The starting design is a 69-residue minibinder with three helices, set against a hemerythrin domain-containing protein from Azohydromonas. Every structure and binding outcome here is a prediction from modelled complexes, not a measurement.

Target: MKPTRDPFALFLGAHDAIRHALAQLEQLAAWPAETPYGDEQRASARDLLGVFEQVIVPHHREEEREFWPLVARADATAEQRESVLGLAQRLQAEHEALERLWAQATRSLHGIAAGQRETVDAQALHRLVEAYRQHAQLEDEVLVPLARCLLSPDAQDRLAIAVLLSRLPAAKWGMV

Starting binder: MSIREKFREILKEVENELNRLYRKYDEDKEKHGDDGEGYYSSPDYAKLYFLEQAREYLKDVEEEFEEEE

The predicted pose of the binder on its target:
Amino acid sequence: MKPTRDPFALFLGAHDAIRHALAQLEQLAAWPAETPYGDEQRASARDLLGVFEQVIVPHHREEEREFWPLVARADATAEQRESVLGLAQRLQAEHEALERLWAQATRSLHGIAAGQRETVDAQALHRLVEAYRQHAQLEDEVLVPLARCLLSPDAQDRLAIAVLLSRLPAAKWGMV
Amino acid sequence: MSIREKFREILKEVENELNRLYRKYDEDKEKHGDDGEGYYSSPDYAKLYFLEQAREYLKDVEEEFEEEE
Repeated sequence: MKPTRDPFALFLGAHDAIRHALAQLEQLAAWPAETPYGDEQRASARDLLGVFEQVIVPHHREEEREFWPLVARADATAEQRESVLGLAQRLQAEHEALERLWAQATRSLHGIAAGQRETVDAQALHRLVEAYRQHAQLEDEVLVPLARCLLSPDAQDRLAIAVLLSRLPAAKWGMV
Repeated sequence: MSIREKFREILKEVENELNRLYRKYDEDKEKHGDDGEGYYSSPDYAKLYFLEQAREYLKDVEEEFEEEE
């Protein structure tokens, strides 16, 4: 039996991009206190400020607006549907908490980008990294396997198209 | 438009956007001179990462369509 295509890999890729950004933030947090920031550190801070609006929020909104409602409408037993709805509610609350933690962990980046020697809050960053790891694990190990089981091939194709179109310039997609 | 045609058109746009980002990288490399490295902002890097994954996914989809023929 040949493998089916897997739109969920696109969501897993977004998790990799977020992990990459968190690693960059950790490098700033570990910067030696006696060493001034150079141009690379200032550029990194400017770039990381963009990650929230251009990567994290869109990824969370894609899940909330496209992925979870599609799974919730899947042909499922009442028990499965209750599980999906409970999981989506938990994941929604986690998105809100993660966005607050991101703001806390990146508060100093505005000053760093502007040339000030502010320090990244290592404790806030640690909480963010742990919370994100647990959140992504729940999606990867619980939500995605459930979605693979419940979504028809047509529904999975529609999800893939929705994700792809959300990441590309919308004005060019009149064919969809 | 069939689902097959939709995926094919999306692949074209993914490749167009990747070429745009690669060219931006080459232009930034020229501006930064002798270090030999171009620069992607973190948002552009995240977009590049996604689009490269999307290209691989879409090529897998295209291969599956060809196997069905």

The binder's first helix lays Ile3, Phe7 and Ile10 against the target around Ile161. Its third helix runs across a broader surface, with Pro43 near target Asp47, Phe50 against target Leu164 and Arg167, and Tyr57 beside target Pro7. The middle helix and following loop add hydrogen bonds to target Asp47 and Gln24. Each mutant is built on the current lead, the best design so far, and compared with it.

## E17T

Engineered into the starting design, the E17T mutation is predicted to loosen binding. Neither glutamate nor threonine holds a steady target contact at this first-helix position. However, binder Glu13, one turn away, loses its salt bridge to target Lys172. Threonine's branched side chain suits helices less well, so the cost may be indirect.

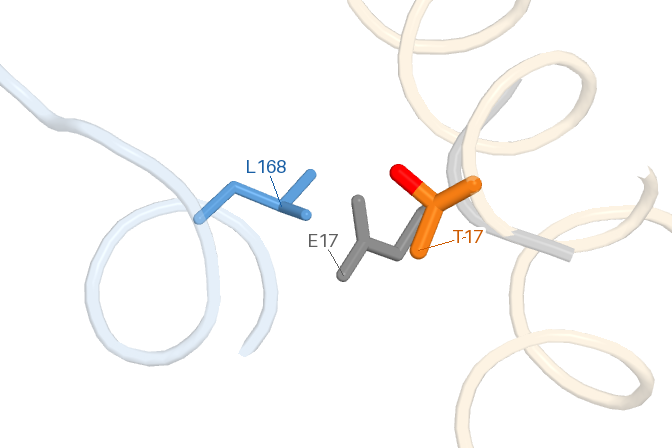
E17T near target Leu168, with the old side chain gray, the new one orange and the target's residues blue. Only one of the repeated predictions is pictured each time, with dashes for its possible hydrogen bonds; only those that persist from model to model count as bonds in the text.

## K6R

The computed outcome of K6R is a less stable complex. Lys6, on the binder's first helix, rests against target Ile161, whereas arginine lies against target Trp173. Binder Glu13 loses its own contact with that tryptophan, and binder Glu64 stops packing against target Arg5. The charge is conserved, so the larger tip's different placement is a plausible cause.

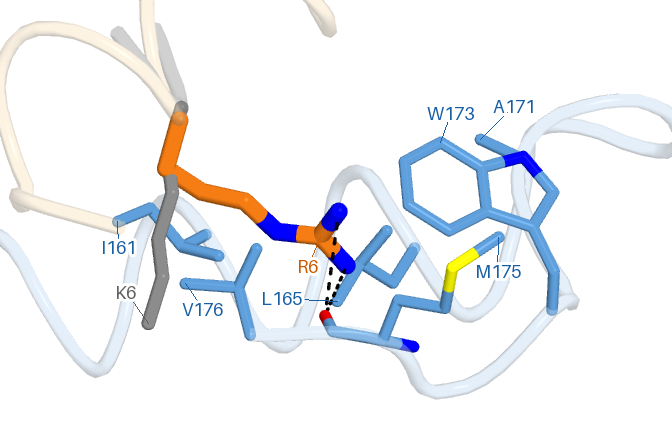
K6R with target Ile161, Leu165, Trp173 and their neighbors.

## E64K and F65M

The E64K/F65M mutant's predicted affinity is lower than the current lead's. Near the end of the binder's third helix, Glu64 forms a salt bridge with target Arg5, which Phe65 only grazes. The mutant has no reliable modelled placement. Swapping attraction for likely charge repulsion could explain this, though the two mutations cannot be judged separately.

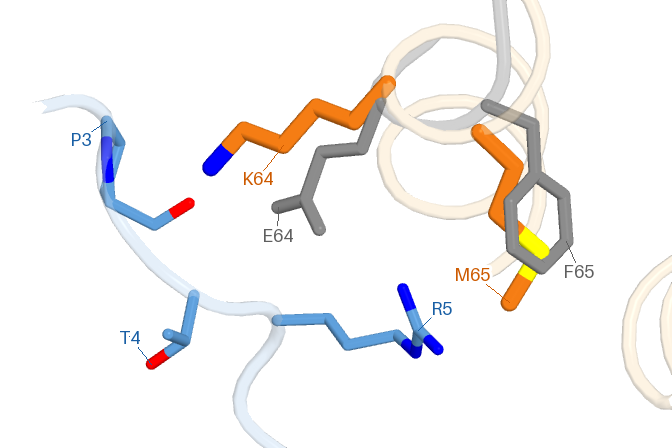
E64K and F65M laid onto the earlier design's pose, beside target Pro3, Thr4 and Arg5.

## L21K

Introducing L21K increases the binder's predicted affinity. Neither side chain keeps a steady hold on the target from this first-helix position, so direct contacts do not explain the gain.

Elsewhere, binder Glu17 now meets target Pro169, binder Ser41 meets target Gln24, and binder Lys47 hydrogen-bonds to target Gln54. The binder gives up Glu13's salt bridge to target Lys172 and Ser42's hydrogen bond to target Gln24. It may simply sit a little differently. L21K becomes the current lead.

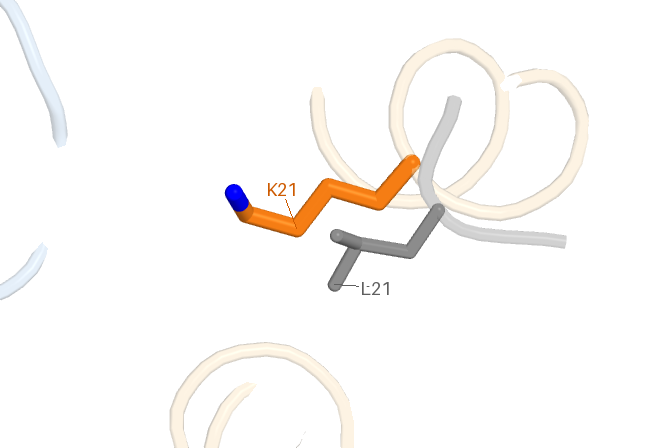
L21K, with no target residue close enough to be drawn.

## A54F

In models of the complex, the A54F mutant binds far less favorably than the current lead. Ala54, midway along the binder's third helix, just brushes target Leu10 and Leu164. With phenylalanine there, the binder has no dependable pose. Those leucines might seem good partners for an aromatic ring, but there is probably too little room for one.

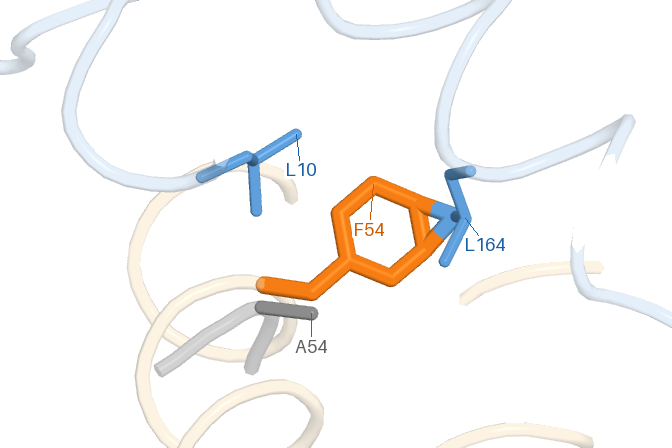
A54F with target Leu10 and Leu164.

## E13M

The short version for E13M: likely no change in binding. In the current lead, Glu13 on the first helix makes only glancing contact with target Leu168. Methionine packs against that leucine, as suits its nonpolar chain, but the closer contact brings no clear predicted benefit. Glutamate stays.

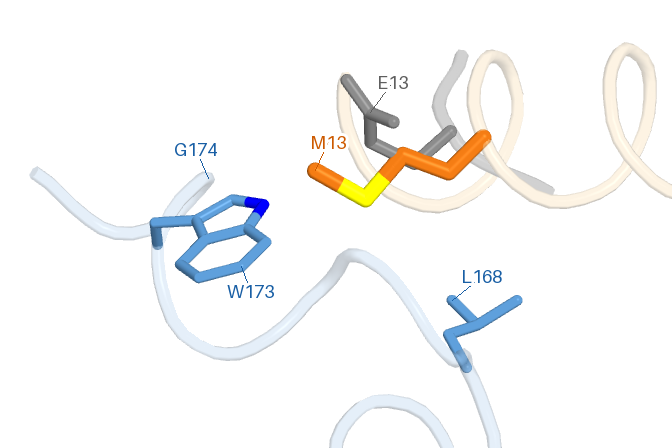
E13M with target Leu168, Trp173 and Gly174.

## F50N

Built into the current lead, F50N is predicted to loosen binding greatly. The ring of Phe50 projects from the binder's third helix onto target Leu10, Val163, Leu164 and Arg167. With asparagine, the complex can no longer be modelled with confidence. A short, polar side chain probably leaves this largely greasy patch poorly covered.

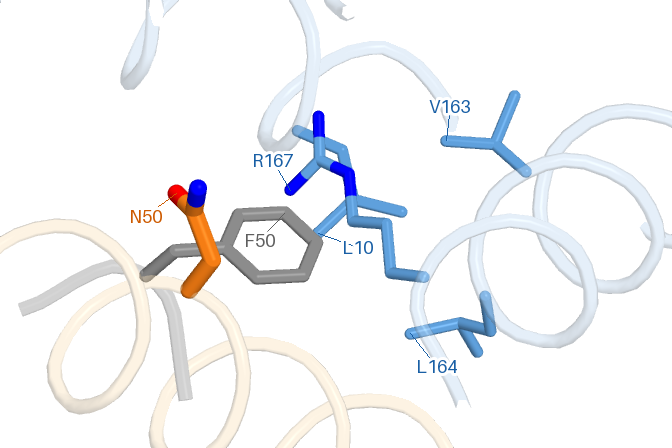
F50N with target Leu10, Val163, Leu164 and Arg167.

## A54S

For A54S, the predicted outcome is a more stable complex. Where alanine only skims target Leu10 and Leu164, serine hydrogen-bonds to target Arg167. It adds a hydroxyl with very little bulk, which may be why it fits where phenylalanine apparently does not.

The surroundings shift too. Binder Phe7 gains target Leu164, and binder Glu13 recovers its salt bridge to target Lys172. Meanwhile, binder Ile3 leaves target Ile161, and binder Phe50 leaves target Leu10 and Val163. The new hydrogen bond may therefore be only part of the explanation. A54S joins L21K in the current lead.

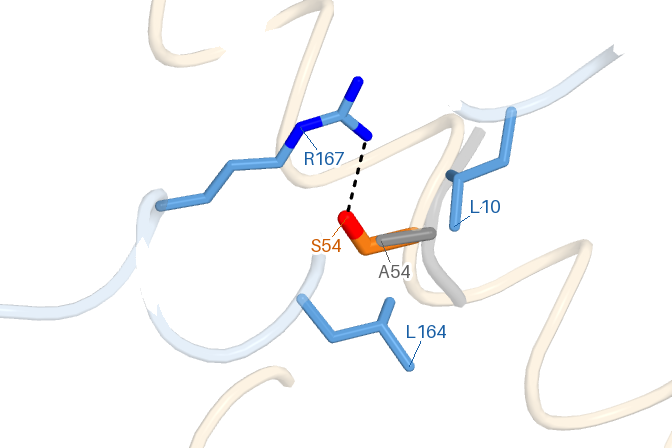
A54S with target Leu10, Leu164 and Arg167.

## F7Y and S41N

The F7Y/S41N mutant's computed affinity is higher than the current lead's. On the first helix, Tyr7 keeps phenylalanine's packing against target Asp157, Ile161 and Leu164, drops target Ala160, and adds a hydrogen bond to Asp157. On the middle helix, Ser41 scarcely reaches target Asp47, while Asn41 hydrogen-bonds to target His20 and rests against target Gln24.

Both mutations give a polar target residue a partner, and either or both could account for the gain. It comes despite the loss of binder Ser54's hydrogen bond to target Arg167 and binder Glu64's contact with target Thr4. Both are carried forward.

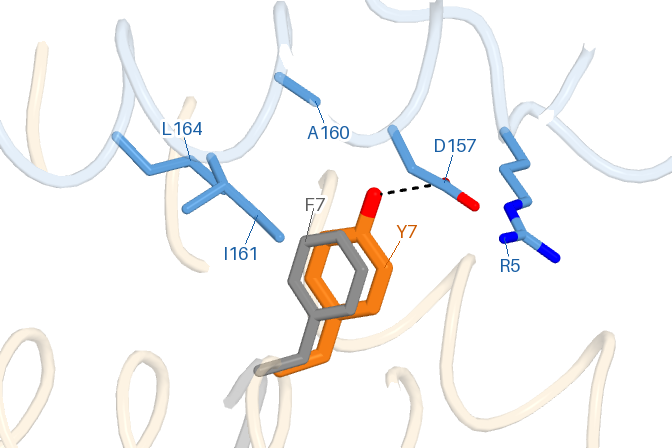
F7Y with target Asp157, Ala160, Ile161 and Leu164 among the residues drawn.

## I3Y and S54N

Introducing I3Y and S54N together decreases predicted affinity. Ile3, at the start of the first helix, contacts target Asp157. Tyrosine keeps that contact, reaches target Ile161 and hydrogen-bonds to target Asp154. Asn54 presses against target Leu164 and hydrogen-bonds to target Arg167, both of which serine only brushes.

Farther away, though, binder Asn41 loses its bond to target His20, and binder Pro43 leaves target Val51 and Gln54. The larger side chains may gain locally while unseating another part of the binder. Neither can be blamed alone.

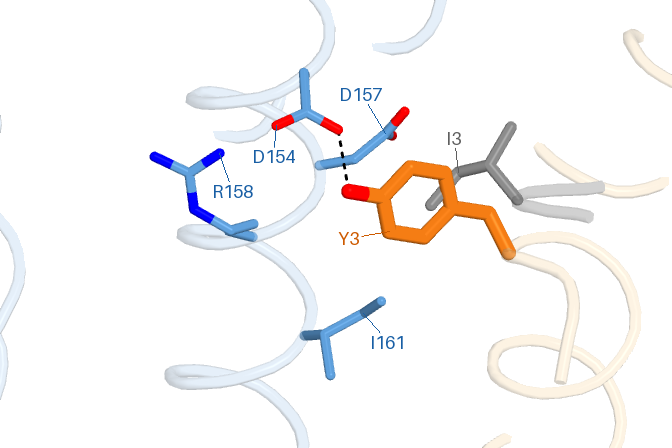
I3Y with target Asp154, Asp157, Arg158 and Ile161.

## E13L

In the modelled complex, the E13L mutant binds about as favorably as the current lead. Binder Glu13 by now packs against target Leu168, and leucine does the same. Together with the methionine result, this suggests the position tolerates both charged and nonpolar side chains. The lead is unchanged.

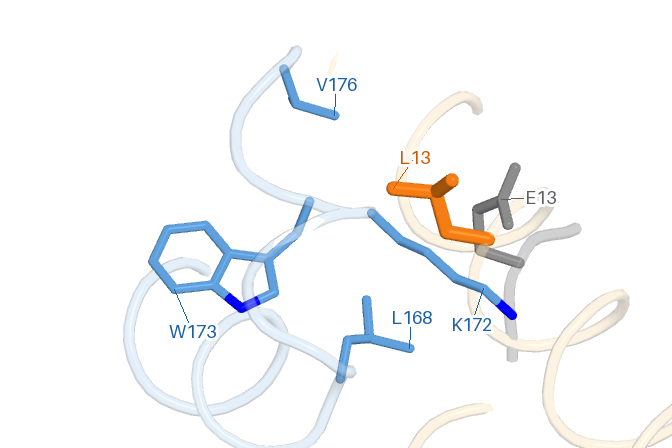
E13L with target Leu168, Lys172, Trp173 and Val176.

## P43I and F65Q

The short version for P43I with F65Q: likely worse binding. Pro43 opens the binder's third helix against target Asp47, Gly50, Val51 and Gln54. Isoleucine keeps these contacts and adds a backbone hydrogen bond to Asp47, while Gln65 gives up phenylalanine's faint contact with target Arg5.

Binder Ser42 and Tyr45 gain contacts, but binder Asn41 loses target His20 and Gln24, and binder Phe50 loses target Val55. Removing the rigid proline may rearrange this corner, although F65Q could also contribute.

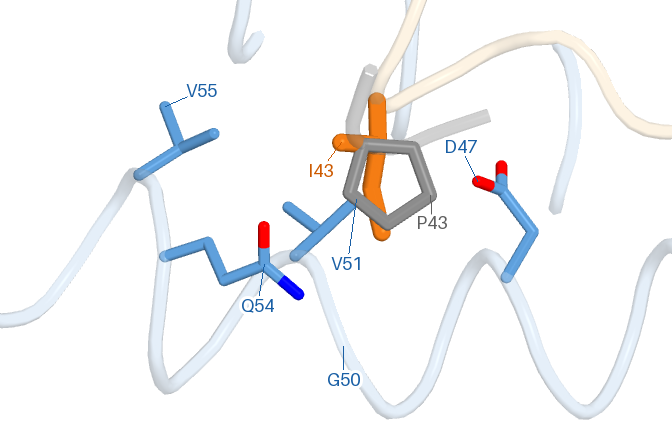
P43I with target Asp47, Gly50, Val51, Gln54 and Val55.

## N41Q

Placed in the current lead, N41Q is expected to loosen binding. Glutamine carries the same amide as asparagine on a longer chain, yet it gives up target His20 and Gln24 and finds no lasting replacement. Binder Pro43 also leaves target Asp47 and Gly50, and binder Ile10 leaves target Leu164. Binder Ser54 regains its bond to target Arg167, apparently without compensating. The amide's reach seems to matter.

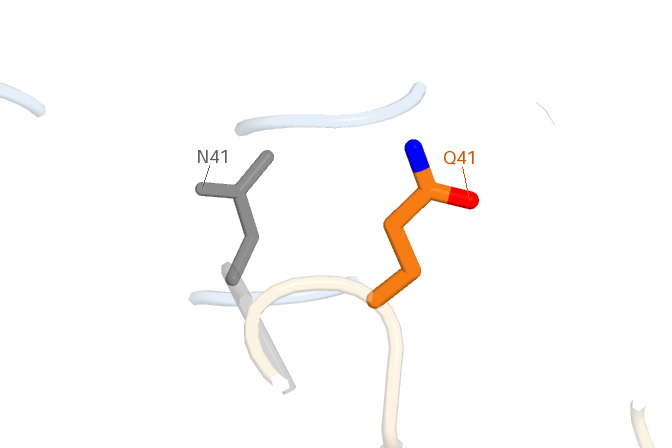
N41Q with the old binder laid onto the new pose, and no target residue close enough to be drawn.

## N41S and S42H

The modelled outcome of N41S with S42H is a destabilized complex. Returning to serine trades Asn41's hold on target His20 and Gln24 for a slight touch on target Asp47. In the adjoining loop, Ser42 lightly meets target Asp47 and Val51, while histidine has no consistent partner. Binder Ile10 and Pro43 lose the same contacts as in N41Q. The result fits a useful role for Asn41, but the histidine may share responsibility.

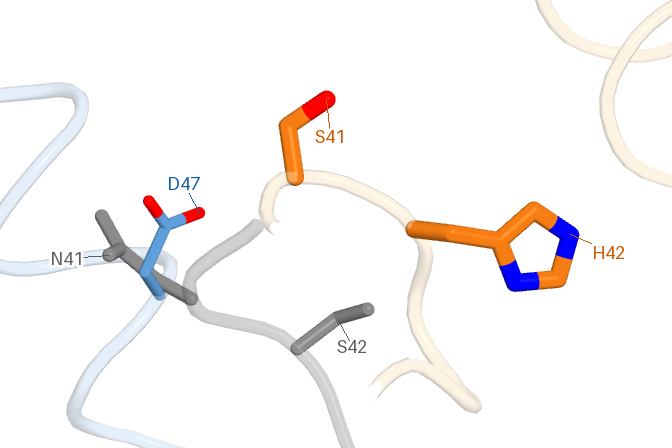
N41S and S42H near target Asp47, with the old binder laid onto the new pose.

## N41R

The N41R mutant's predicted affinity falls below the current lead's. Arginine forms a salt bridge with target Asp47 in place of asparagine's contacts with target His20 and Gln24. Binder Pro43 and Lys47 also lose their grip on target Gln54. Even a well-matched charge seems insufficient when the long side chain leaves the site asparagine occupies.

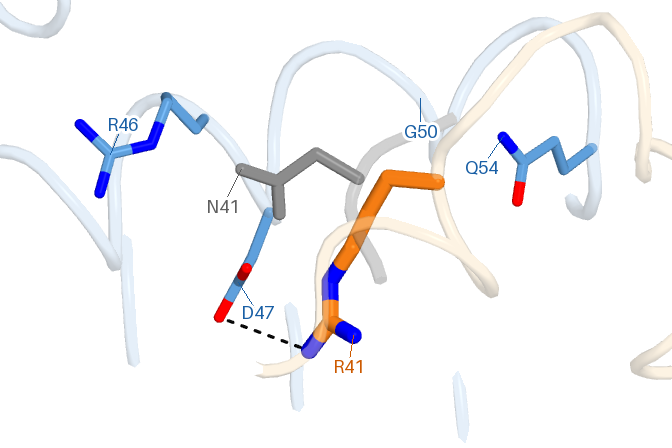
N41R with target Arg46, Asp47, Gly50 and Gln54, the old binder laid onto the new pose.

## F50L

Introducing F50L leaves predicted affinity essentially unchanged. In the current lead, binder Phe50 covers target Gly13, Ala14, Ala17, Val55 and Arg167. Leucine gives up Ala17 and Val55 but keeps the rest, and backbone and side-chain hydrogen bonds to Arg167 appear from binder Leu50 and Ser54 respectively. Set beside F50N, this suggests that hydrophobic bulk matters more here than aromaticity. Phenylalanine stays.

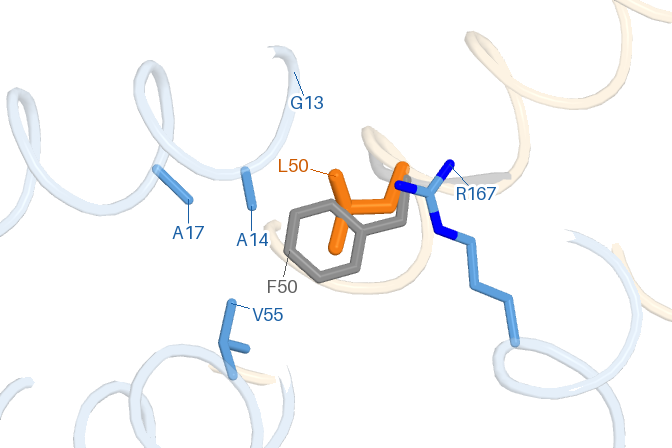
F50L with target Gly13, Ala14, Ala17, Val55 and Arg167.

## Y57F

In the computed complex, the Y57F mutant binds about as well as the current lead. Either ring, on the binder's third helix, nestles against target Arg5, Asp6, Pro7, Leu10, Ala160 and Leu164. Binder Phe50 and Ser54 pick up hydrogen bonds to target Arg167 without a clear benefit. The ring seems to do the work, with tyrosine's hydroxyl adding little. Tyr57 is retained.

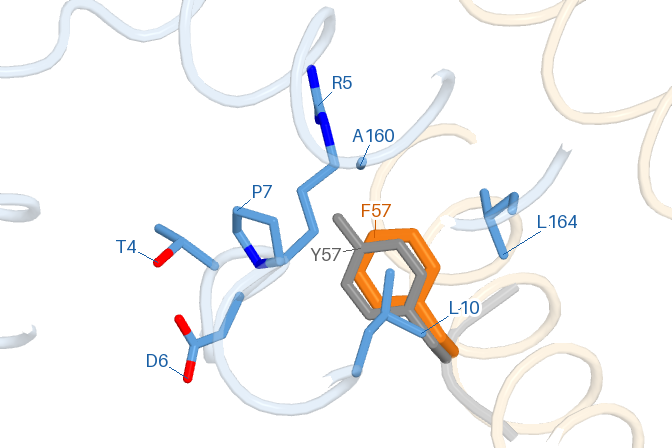
Y57F with target Arg5, Pro7, Leu10, Leu164 and nearby residues.

## What this target wants

The best design carries F7Y, L21K, S41N and A54S. It is predicted to bind far better than the starting design, with a confidently modelled interface.

Final binder: MSIREKYREILKEVENELNRKYRKYDEDKEKHGDDGEGYYNSPDYAKLYFLEQSREYLKDVEEEFEEEE

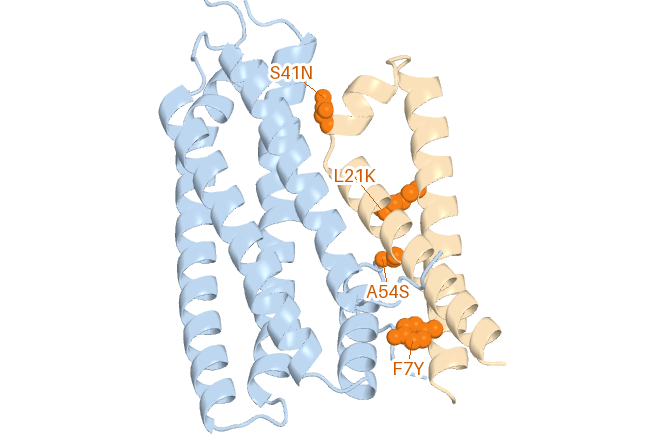
The whole final complex, with the target pale blue, the binder pale orange and the side chains that differ from the start as orange spheres.

The predictions favor hydrophobic packing from two helices. On the first, binder Tyr7, Ile10 and Val14 cover target Ile161, Leu164, Leu165 and Leu168. On the third, binder position 50 does well with phenylalanine or leucine, and position 57 with either tyrosine or phenylalanine. Binder position 54 favors a small residue, with serine the best tried, although its hydrogen bond to target Arg167 comes and goes.

The favored design adds precisely placed polar groups: binder Tyr7 to target Asp157 and binder Asn41 to target His20, which arrived as a pair. Lysine is preferred to leucine at binder position 21 despite lacking a steady target contact, while position 13 is permissive.

The models argue against a bulky ring at binder position 54, a short polar residue at 50, longer side chains at 41, arginine at 6 and threonine at 17. More tentatively, since they were changed only in pairs, binder Pro43 and Glu64 look worth keeping. A new hydrogen bond or salt bridge is no guarantee of better predicted binding, especially when contacts elsewhere are lost.